# Redesigning a helical minibinder against a HEPN domain protein

The only tryptophan in our target sequence sits in a helix, just after a pair of acidic residues and beside a methionine. It belongs to a mostly helical site where charged and hydrophobic side chains lie close together. The target is a HEPN domain-containing protein from Cytophagales, and the binder is a 94-residue miniprotein. All structures and binding outcomes here are computational estimates, and none has been measured.

Target sequence: MYDQKVNTTFDQADELFRIAQEELCKPEEDVVPYMVCRNAFKSVNKYLTAFLLKHGMDIHASMSLEVLLDACRQIDPAFNELNLNLLYSTGEKEDVWMDMGTVNEYIALAKQTRQMVGQEE

Starting binder: MSELSEEERRRLVRDTRKKLIARAFILAEEMLPIRPDISAEEVYEFIRENFPEIIRGFGGHLSEEIAAEVLEEFERHAPRLVERLREYIERLRR

Predicted complex (target, then binder):
């Protein structure tokens, strides 16, 4: 039933995260930092969406990441520990996404988000 | 006031090439809903054919010498890029 849509959404998030991780694991001269950040960002969005769907919320494509996280926090206060401010403020600025420190932070946030969503009972 | 050191120049060429590669992946993402049969080769050729316009869109004012070097590097890696695009497009189709 609705569990199939939740599982599909979570699997989509996992694929996006895997694409980001695979890109990051390429030789440094081959890594495209923008693509790591883009796919990590999309995975975070999908993970939060899966959590909200699991809890019966209606999700609209226009909902920002900030709105999604706020909704998650209203359901489970553990999400107060998740800080996505980096993802809100950077936008799609190419110079920022070419910084490997930023890339690693995006990956860390996607991993943290996955852990929180995947461990929720 | 500052002129580019050789190291800064190499970094600029490399980073600009990577922006072109990112643009190719984004183009594939944007075109797939409109053209589900789009090929990696078509994506690559669009970037190559529109190189001057795309470079100007990055907001930097690259010298003609640097832009030419970027294009040379981009074309040298073309077979590898096309292979990567093909794999990416296949994953997006799932």
């Amino acid at each position: 039933m609705y569990d199939q849509k939740v599982n599909t959404t979570f699997d989509q998030a996992d694929e996006l995260f895997r694409i980001a991780q695979e890109e990051l694991c390429k030789p440094e001269e081959d890594v495209v930092p923008y693509m790591v950040c883009r796919n990590a960002f999309k995975s975070v969005n999908k993970y939060l969406t899966a959590f909200l769907l699991k809890h019966g919320m209606d999700i609209h494509a226009s909902m920002s990441l900030e709105v999604l996280l706020d909704a998650c926090r209203q359901i489970d206060p553990a999400f107060n520990e998740l800080n996505l401010n980096l993802l809100y403020s950077t936008g799609e600025k190419e110079d920022v996404w070419m910084d490997m420190g930023t890339v690693n932070e995006y990956i860390a946030l996607a991993k943290q988000t996955r852990q929180m969503v995947g461990q929720e009972e | 006031m500052s002129e580019l050191s050789e190291e800064e120049r190499r970094r600029l060429v490399r980073d600009t090439r990577k922006k072109l590669i990112a643009r190719a992946f984004i183009l594939a993402e944007e075109m797939l809903p409109i053209r589900p049969d789009i090929s990696a080769e078509e994506v690559y050729e669009f970037i190559r054919e529109n190189f001057p316009e795309i470079i100007r869109g990055f907001g930097g004012h690259l010298s003609e010498e640097i832009a030419a070097e970027v294009l040379e590097e981009f074309e040298r890696h073309a077979p590898r890029l096309v292979e990567r695009l093909r794999e990416y497009i296949e994953r997006l189709r799932r």

The binder starts with its first and third helices against the target. Every mutation is in the binder, and each trial is compared with the working design, meaning the best one so far.

## Trial 1: K19T and A22V

The K19T/A22V variant is predicted to engage the target far less strongly than the working design. In the binder's first helix, Lys19 forms a salt bridge with target Asp95, and Ala22 rests on target Tyr34. The variant has no reliable docked structure. Lost charge or crowding by valine could be responsible, but we cannot separate them.

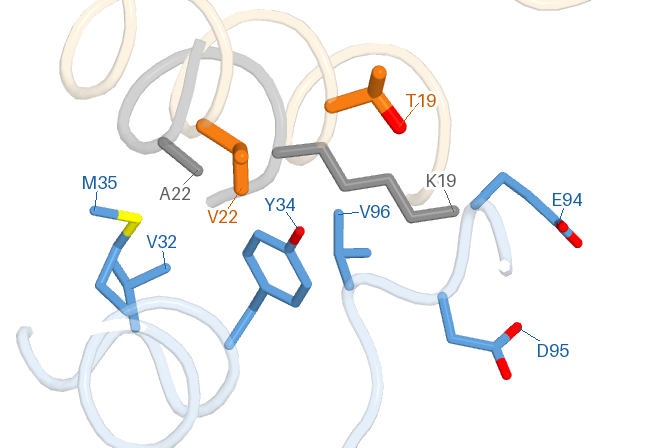
K19T and A22V near target Tyr34 and Asp95, with old side chains gray, new ones orange and target residues blue. Throughout, dashed lines are the polar contacts of just the one model drawn; a bond that most other predictions lack is treated as absent in the text.

## Trial 2: K18F

Under K18F, the modelled interaction is heavily disfavoured. Binder Lys18, in the first helix, hydrogen-bonds to the backbone of target Glu28 and Val31 while lying against Val31. Phenylalanine has no side-chain donor for those carbonyls, which may be why the complex no longer settles into a credible arrangement.

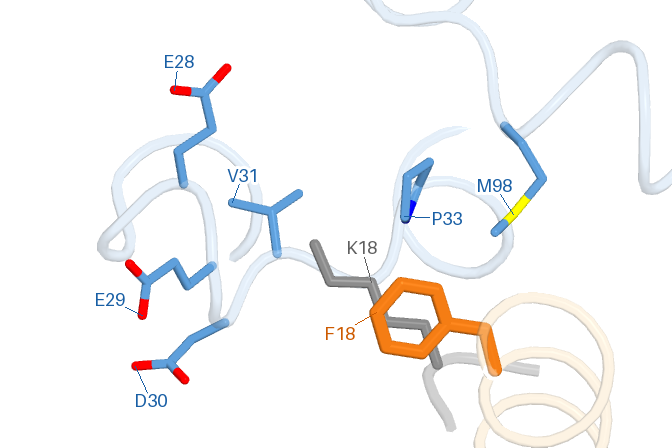
K18F beside target Glu28, Val31 and Pro33.

## Trial 3: K19Y

Introduce K19Y and you get a decline in predicted binding. Tyrosine gives up the salt bridge to target Asp95 and leans on target Val96, while binder Phe58 picks up target Trp97. The added packing apparently does not repay the loss of a positive charge facing this acidic stretch.

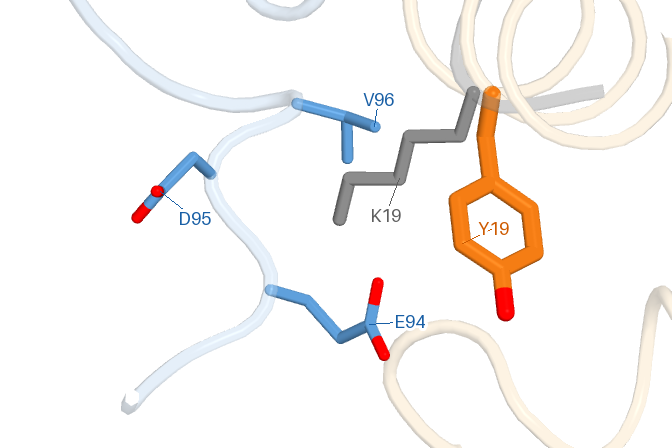
K19Y near target Glu94, Asp95 and Val96.

## Trial 4: K18P

The binder carrying K18P underperforms the working design by a wide margin in the calculations. Proline cannot make the lysine's hydrogen bonds to the backbone of target Glu28 and Val31, and it may also distort the first helix. No trustworthy binding mode emerges.

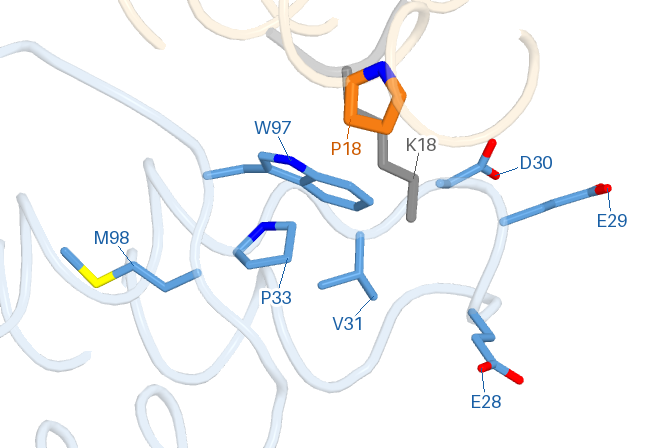
K18P near target Glu28, Val31 and Pro33.

## Trial 5: K18Y and E29Q

The K18Y/E29Q variant's predicted affinity sinks far below that of the working design. Besides replacing Lys18, it neutralizes binder Glu29, which lies further along the first helix and pairs with target Arg38 and Lys42. The docking is too uncertain to read new contacts from, and either mutation might account for the loss.

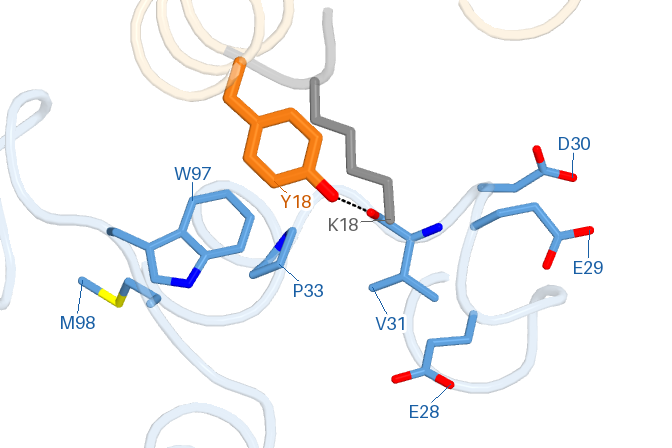
K18Y among target Glu28, Val31 and Met98.

## Trial 6: I21A

The thing to know about I21A is that it strengthens the predicted interaction. Binder Ile21, in the first helix, packs against Val32 in a target loop, and alanine only grazes it. Elsewhere, binder Lys19 gains target Met98, binder Arg23 forms a salt bridge with target Glu94, and binder Arg84 settles against target Lys26. Binder Glu29 and Tyr88 lose their packing on target Arg38 and Met35, respectively.

My inference is that the smaller side chain lets the helix seat differently, helping its neighbours. I21A joins the working design.

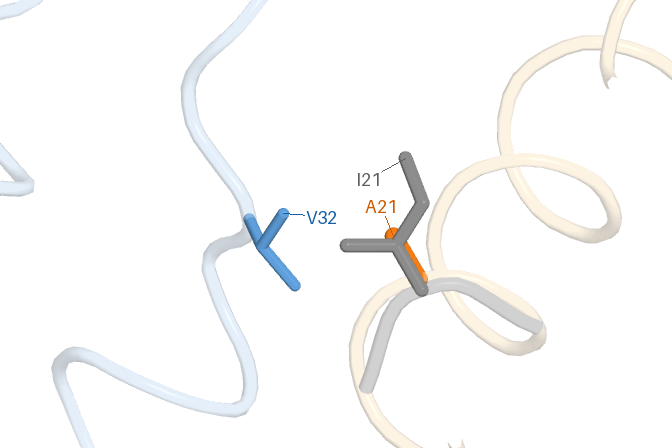
I21A opposite target Val32.

## Trial 7: A21L and Y88K

The A21L/Y88K variant is expected to engage the target less strongly than the working design. Leucine restores packing on target Val32. In the third helix, Tyr88 lightly touches target Ile19, Met35 and Asn39, whereas lysine only brushes Met35.

Binder Asp15 and Lys19 gain target Trp97, and Lys19 also gains Val96 but leaves Met98. The salt bridges from binder Arg23 to target Glu94 and from binder Arg91 to target Glu15 disappear. Renewed bulk at position 21 may undo the earlier reseating, though Y88K could equally contribute.

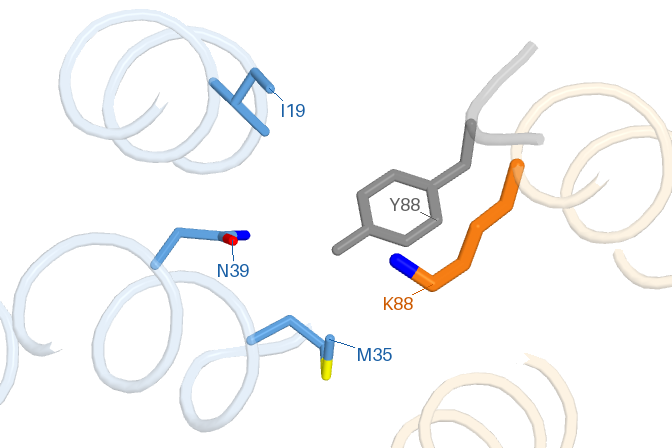
Y88K near target Ile19, Met35 and Asn39.

## Trial 8: F25W and R91Q

Under F25W with R91Q, predicted binding is strongly disfavoured. In the first helix, tryptophan lies on target Met35 as Phe25 does. In the third, glutamine keeps none of Arg91's hold on target Glu15, Glu22 and Ile19.

Binder Lys19 also loses target Asp95, and binder Ala22 and Ile26 come away from target Met35 and Arg38. New contacts, from binder Lys18 to target Glu29 and binder Tyr88 to target Lys42, seem not to compensate. The interface appears to shift, but we cannot say which mutation drives it.

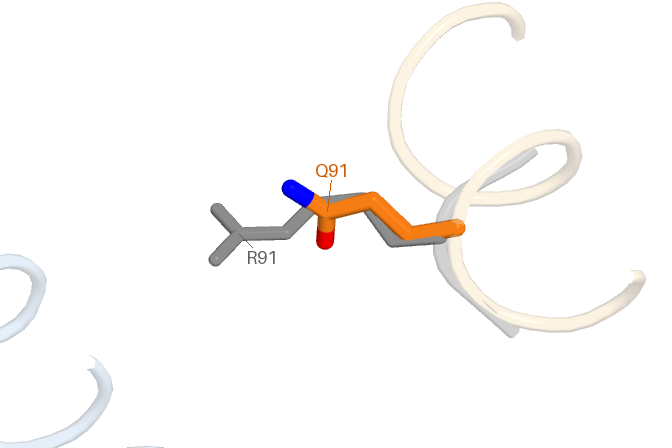
R91Q, with the old binder laid onto the new pose and no target residue close enough to draw.

## Trial 9: R84N and Y88F

Introduce R84N with Y88F and the calculation gives an improvement in binding. Both lie in the third helix. Arg84 pairs with target Glu23 and hydrogen-bonds to the backbone of target Asp30, but also presses against the like-charged target Lys26. Asparagine merely skims that lysine. Phe88, lacking tyrosine's hydroxyl, packs against target Met35 and Arg38.

In the first helix, Arg14 gains a salt bridge to target Glu28, Lys18 reaches target Pro33, and Ala21 closes onto target Val32. Binder Ala22, Ile26 and Arg91 let go of target Met35, Arg38 and Glu15, respectively. Less repulsion and better ring packing are both plausible causes, and the mutations are carried forward together.

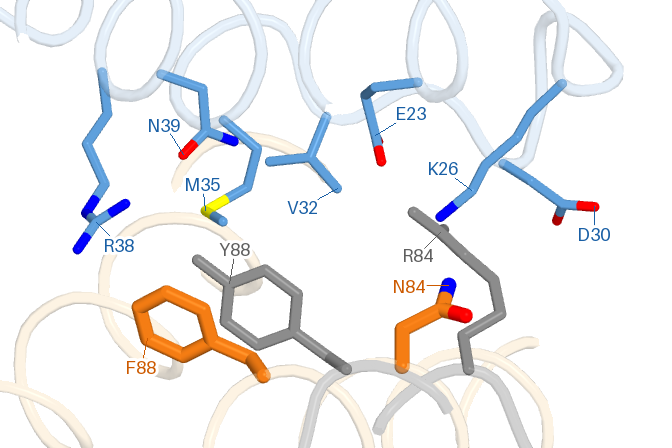
R84N and Y88F near target Glu23, Lys26, Met35 and Arg38.

## Trial 10: E29W

The binder carrying E29W falls far short of the working design in predicted binding. A bulky, neutral ring replaces the carboxylate that pairs with target Arg38 and Lys42, and the model finds no convincing complex. That basic patch probably needs its counter-charge.

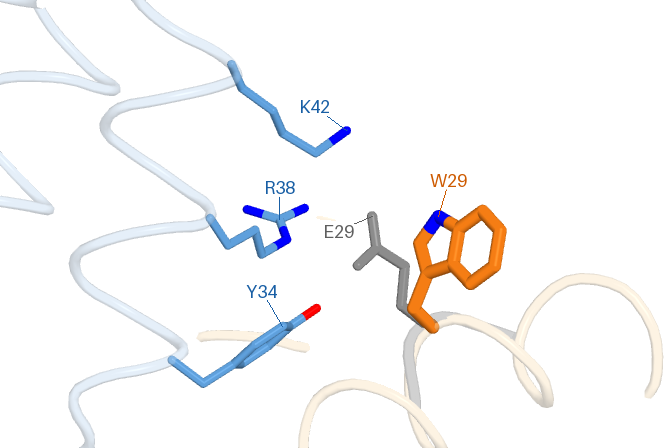
E29W near target Tyr34, Arg38 and Lys42, with the variant laid onto the earlier design's pose.

## Trial 11: H77R and N84R

The H77R/N84R variant's affinity probably stays about level with that of the working design. Binder His77 hardly reaches target Glu29 and Asp30, whereas arginine forms salt bridges with them. Arg84 recovers target Glu23 and the Asp30 backbone, along with its uncomfortable proximity to target Lys26.

The effects may cancel, or these ion pairs may be worth little in competition with water. The result hints that Phe88 matters more than Asn84, but H77R clouds the comparison. Neither mutation is kept.

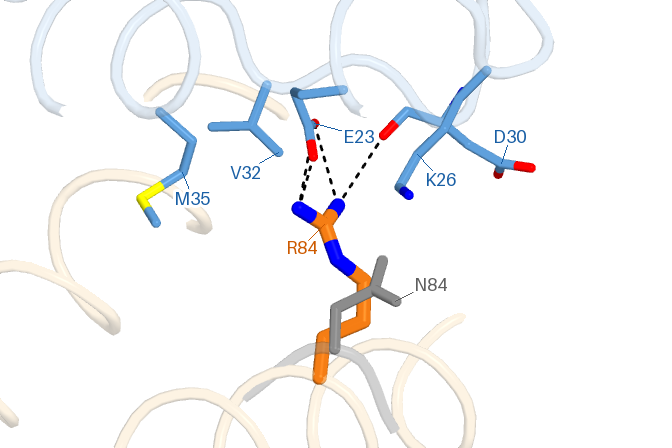
N84R near target Glu23, Lys26 and Asp30.

## Trial 12: K18M and A21L

The point about K18M with A21L is that the pair greatly weakens the modelled interaction. Methionine touches target Glu29 and Met98, but forfeits the lysine's backbone hydrogen bonds and its packing on target Val31 and Pro33. Leucine lies on target Val32, which alanine already reaches, and binder Arg14 loses target Glu28. The missing amine is a likely cause, possibly compounded by bulk at position 21.

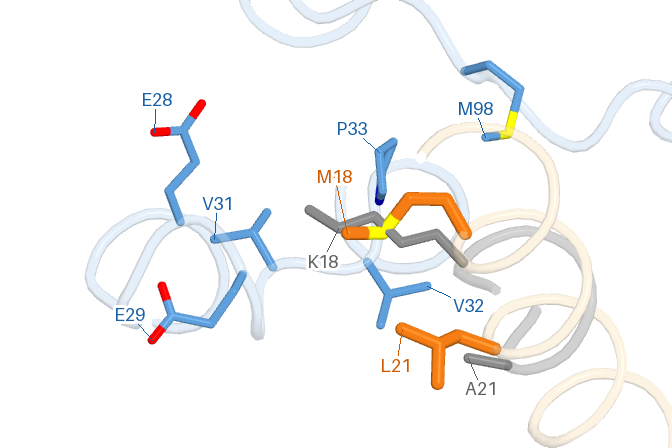
K18M and A21L near target Glu28, Val31, Val32 and Met98.

## Trial 13: K18L

The K18L variant is computed to engage the target less strongly than the working design. Leucine makes only glancing contact with target Glu29, Val31, Val32 and Pro33. Lysine seems suited to this spot because its long hydrocarbon stem packs while its tip donates hydrogen bonds to the backbone.

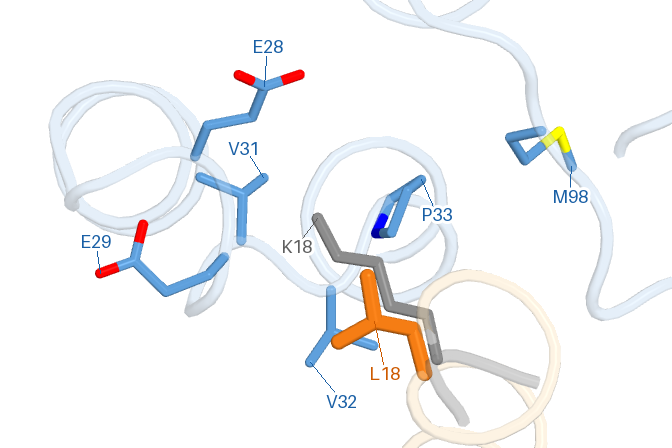
K18L near target Glu28, Val31, Val32 and Pro33.

## Trial 14: R17A and L92D

Under R17A with L92D, the interaction is expected to be sharply disfavoured. Binder Arg17, in the first helix, holds target Glu29 by both side chain and backbone, and alanine makes no lasting contact. Binder Arg14 loses target Glu28 as well. At the end of the third helix, Asp92 is only marginally in touch with target Arg38, as Leu92 is. The contacts point toward R17A, although it is not tested alone.

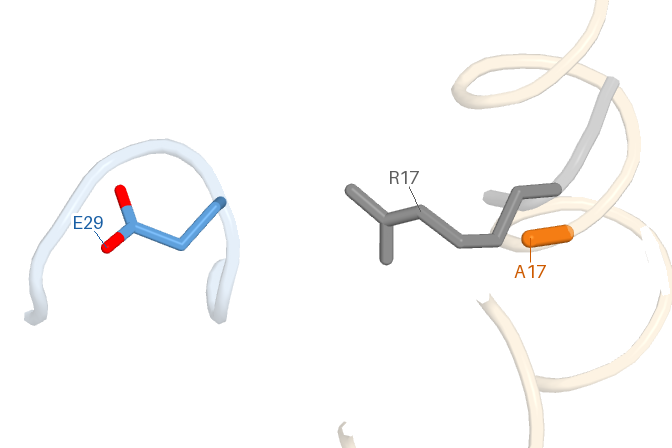
R17A opposite target Glu29.

## Trial 15: D15I

Introduce D15I and you get a steep decline in computed binding. Binder Asp15, in the first helix, packs against target Met98, yet the more hydrophobic isoleucine scarcely meets it. Binder Lys18 slips off target Pro33, while binder Asn84 gains a hydrogen bond to target Lys26. These modest changes do not fully explain so large a drop.

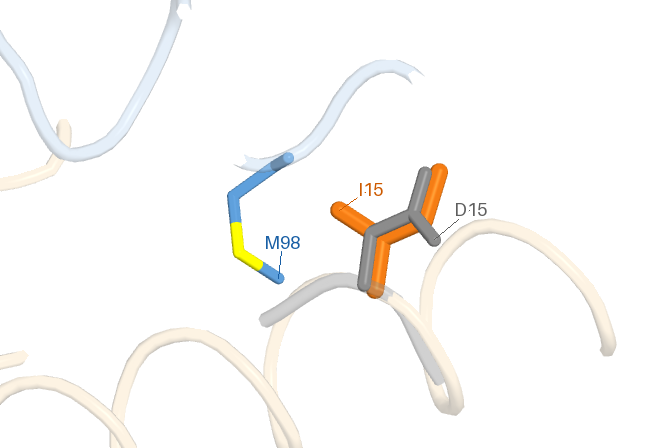
D15I beside target Met98.

## Trial 16: S39T

The binder carrying S39T roughly matches the working design in predicted binding. Position 39 is in a binder loop, where neither serine nor threonine has a persistent contact with the target, so the extra methyl presumably has little to act on. Serine stays.

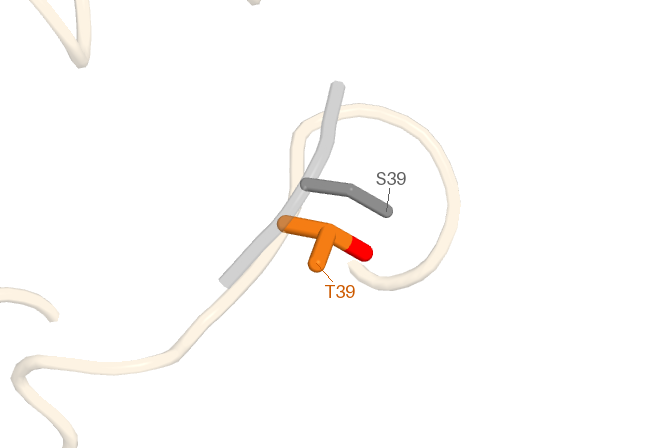
S39T, with no target residue close enough to draw.

## Trial 17: E29G

The E29G variant's expected affinity drops far below that of the working design. Glycine removes the salt bridges to target Arg38 and Lys42, and no dependable placement of the binder remains. Glycine can also loosen a helix, but since a tiny residue and a large one fare alike here, lost charge is the simplest explanation.

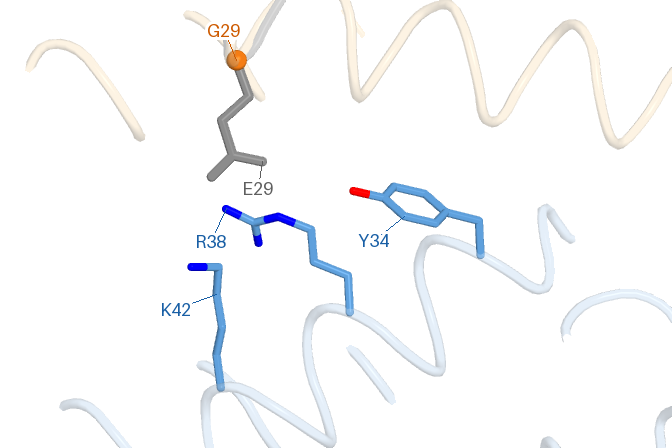
E29G near target Arg38 and Lys42, with the variant laid onto the earlier design's pose.

## Trial 18: K18M and R80N

What matters about K18M with R80N is that the combination weakens predicted binding. Methionine packs broadly, from target Glu29 through Pro33 and onto Met98, but lacks the lysine's hydrogen bonds. In the third helix, Arg80 packs and forms a salt bridge with target Asp30, which asparagine only just reaches. Binder Arg94 gains a salt bridge to target Glu15. The new contacts seem not to replace the lost polar ones, though we cannot divide the cost between the mutations.

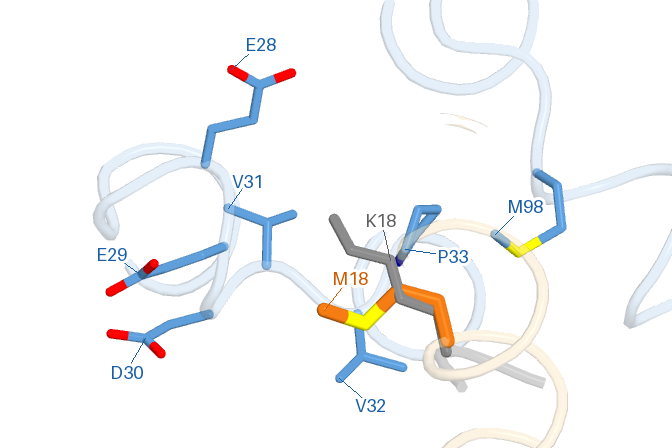
K18M among target Glu29, Asp30, Val31, Val32, Pro33 and Met98.

## Trial 19: F25Y and R80K

The F25Y/R80K variant is predicted to engage the target less strongly than the working design. Binder Phe25 contacts target Tyr34 and Met35, whereas tyrosine keeps only Met35. Lys80 retains the positive charge but loses the salt bridge to target Asp30, perhaps because it is shorter than arginine. Binder Lys18 also leaves target Pro33. Both mutations look conservative, and either could be responsible.

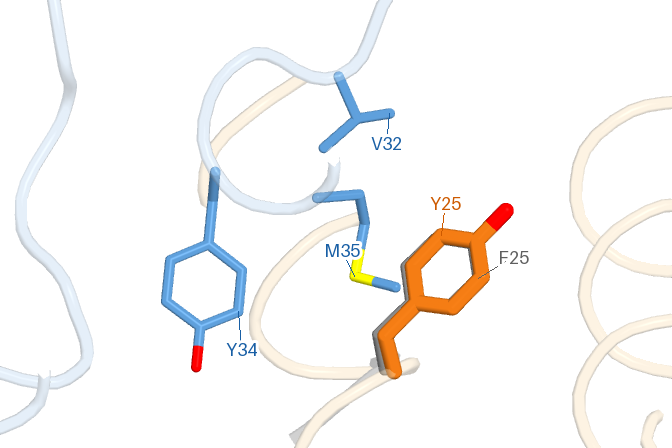
F25Y near target Val32, Tyr34 and Met35.

## The final design

The best design overall comes from trial 9 and carries I21A, R84N and Y88F. It is predicted to bind far better than the starting sequence, with a confidently modelled interface.

Final binder: MSELSEEERRRLVRDTRKKLAARAFILAEEMLPIRPDISAEEVYEFIRENFPEIIRGFGGHLSEEIAAEVLEEFERHAPRLVENLREFIERLRR

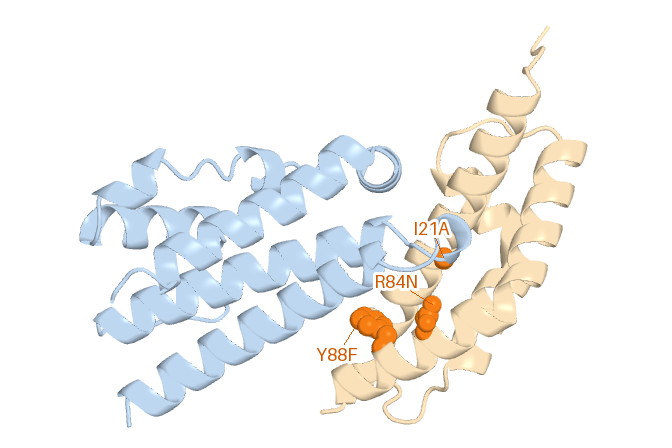
The final complex, with the target pale blue, the binder pale orange and side chains that differ from the start as orange spheres.

## What this target wants from a binder

The predictions favour a first helix with precisely placed charges. Binder Lys18 donates hydrogen bonds to the backbone of target Glu28 and Val31, and binder Glu29 pairs with target Arg38 and Lys42. Every variant replacing either is computed to bind less well. The target's acids are met by bases on the binder: Glu28 by Arg14, Glu29 by Arg17, Asp95 by Lys19, Glu94 by Arg23 and, from the third helix, Asp30 by Arg80.

Between the charges, the models favour close, modest packing. Binder Ala21 faces target Val32, and binder Ala22 and Ile26 lie against target Tyr34 and Trp97. Binder Phe25 and Phe88 cover target Met35, while binder Asp15 rests on target Met98. The support for keeping Arg17, Ala22, Phe25, Arg80, Phe88 and Arg91 comes only from paired mutations, so it is less certain.

The predictions argue against bulk at binder position 21, and against trading Asp15, Lys18, Lys19 or Glu29 for hydrophobic side chains. They also show no clear reward for adding arginines at positions 77 and 84 together, despite the extra salt bridges.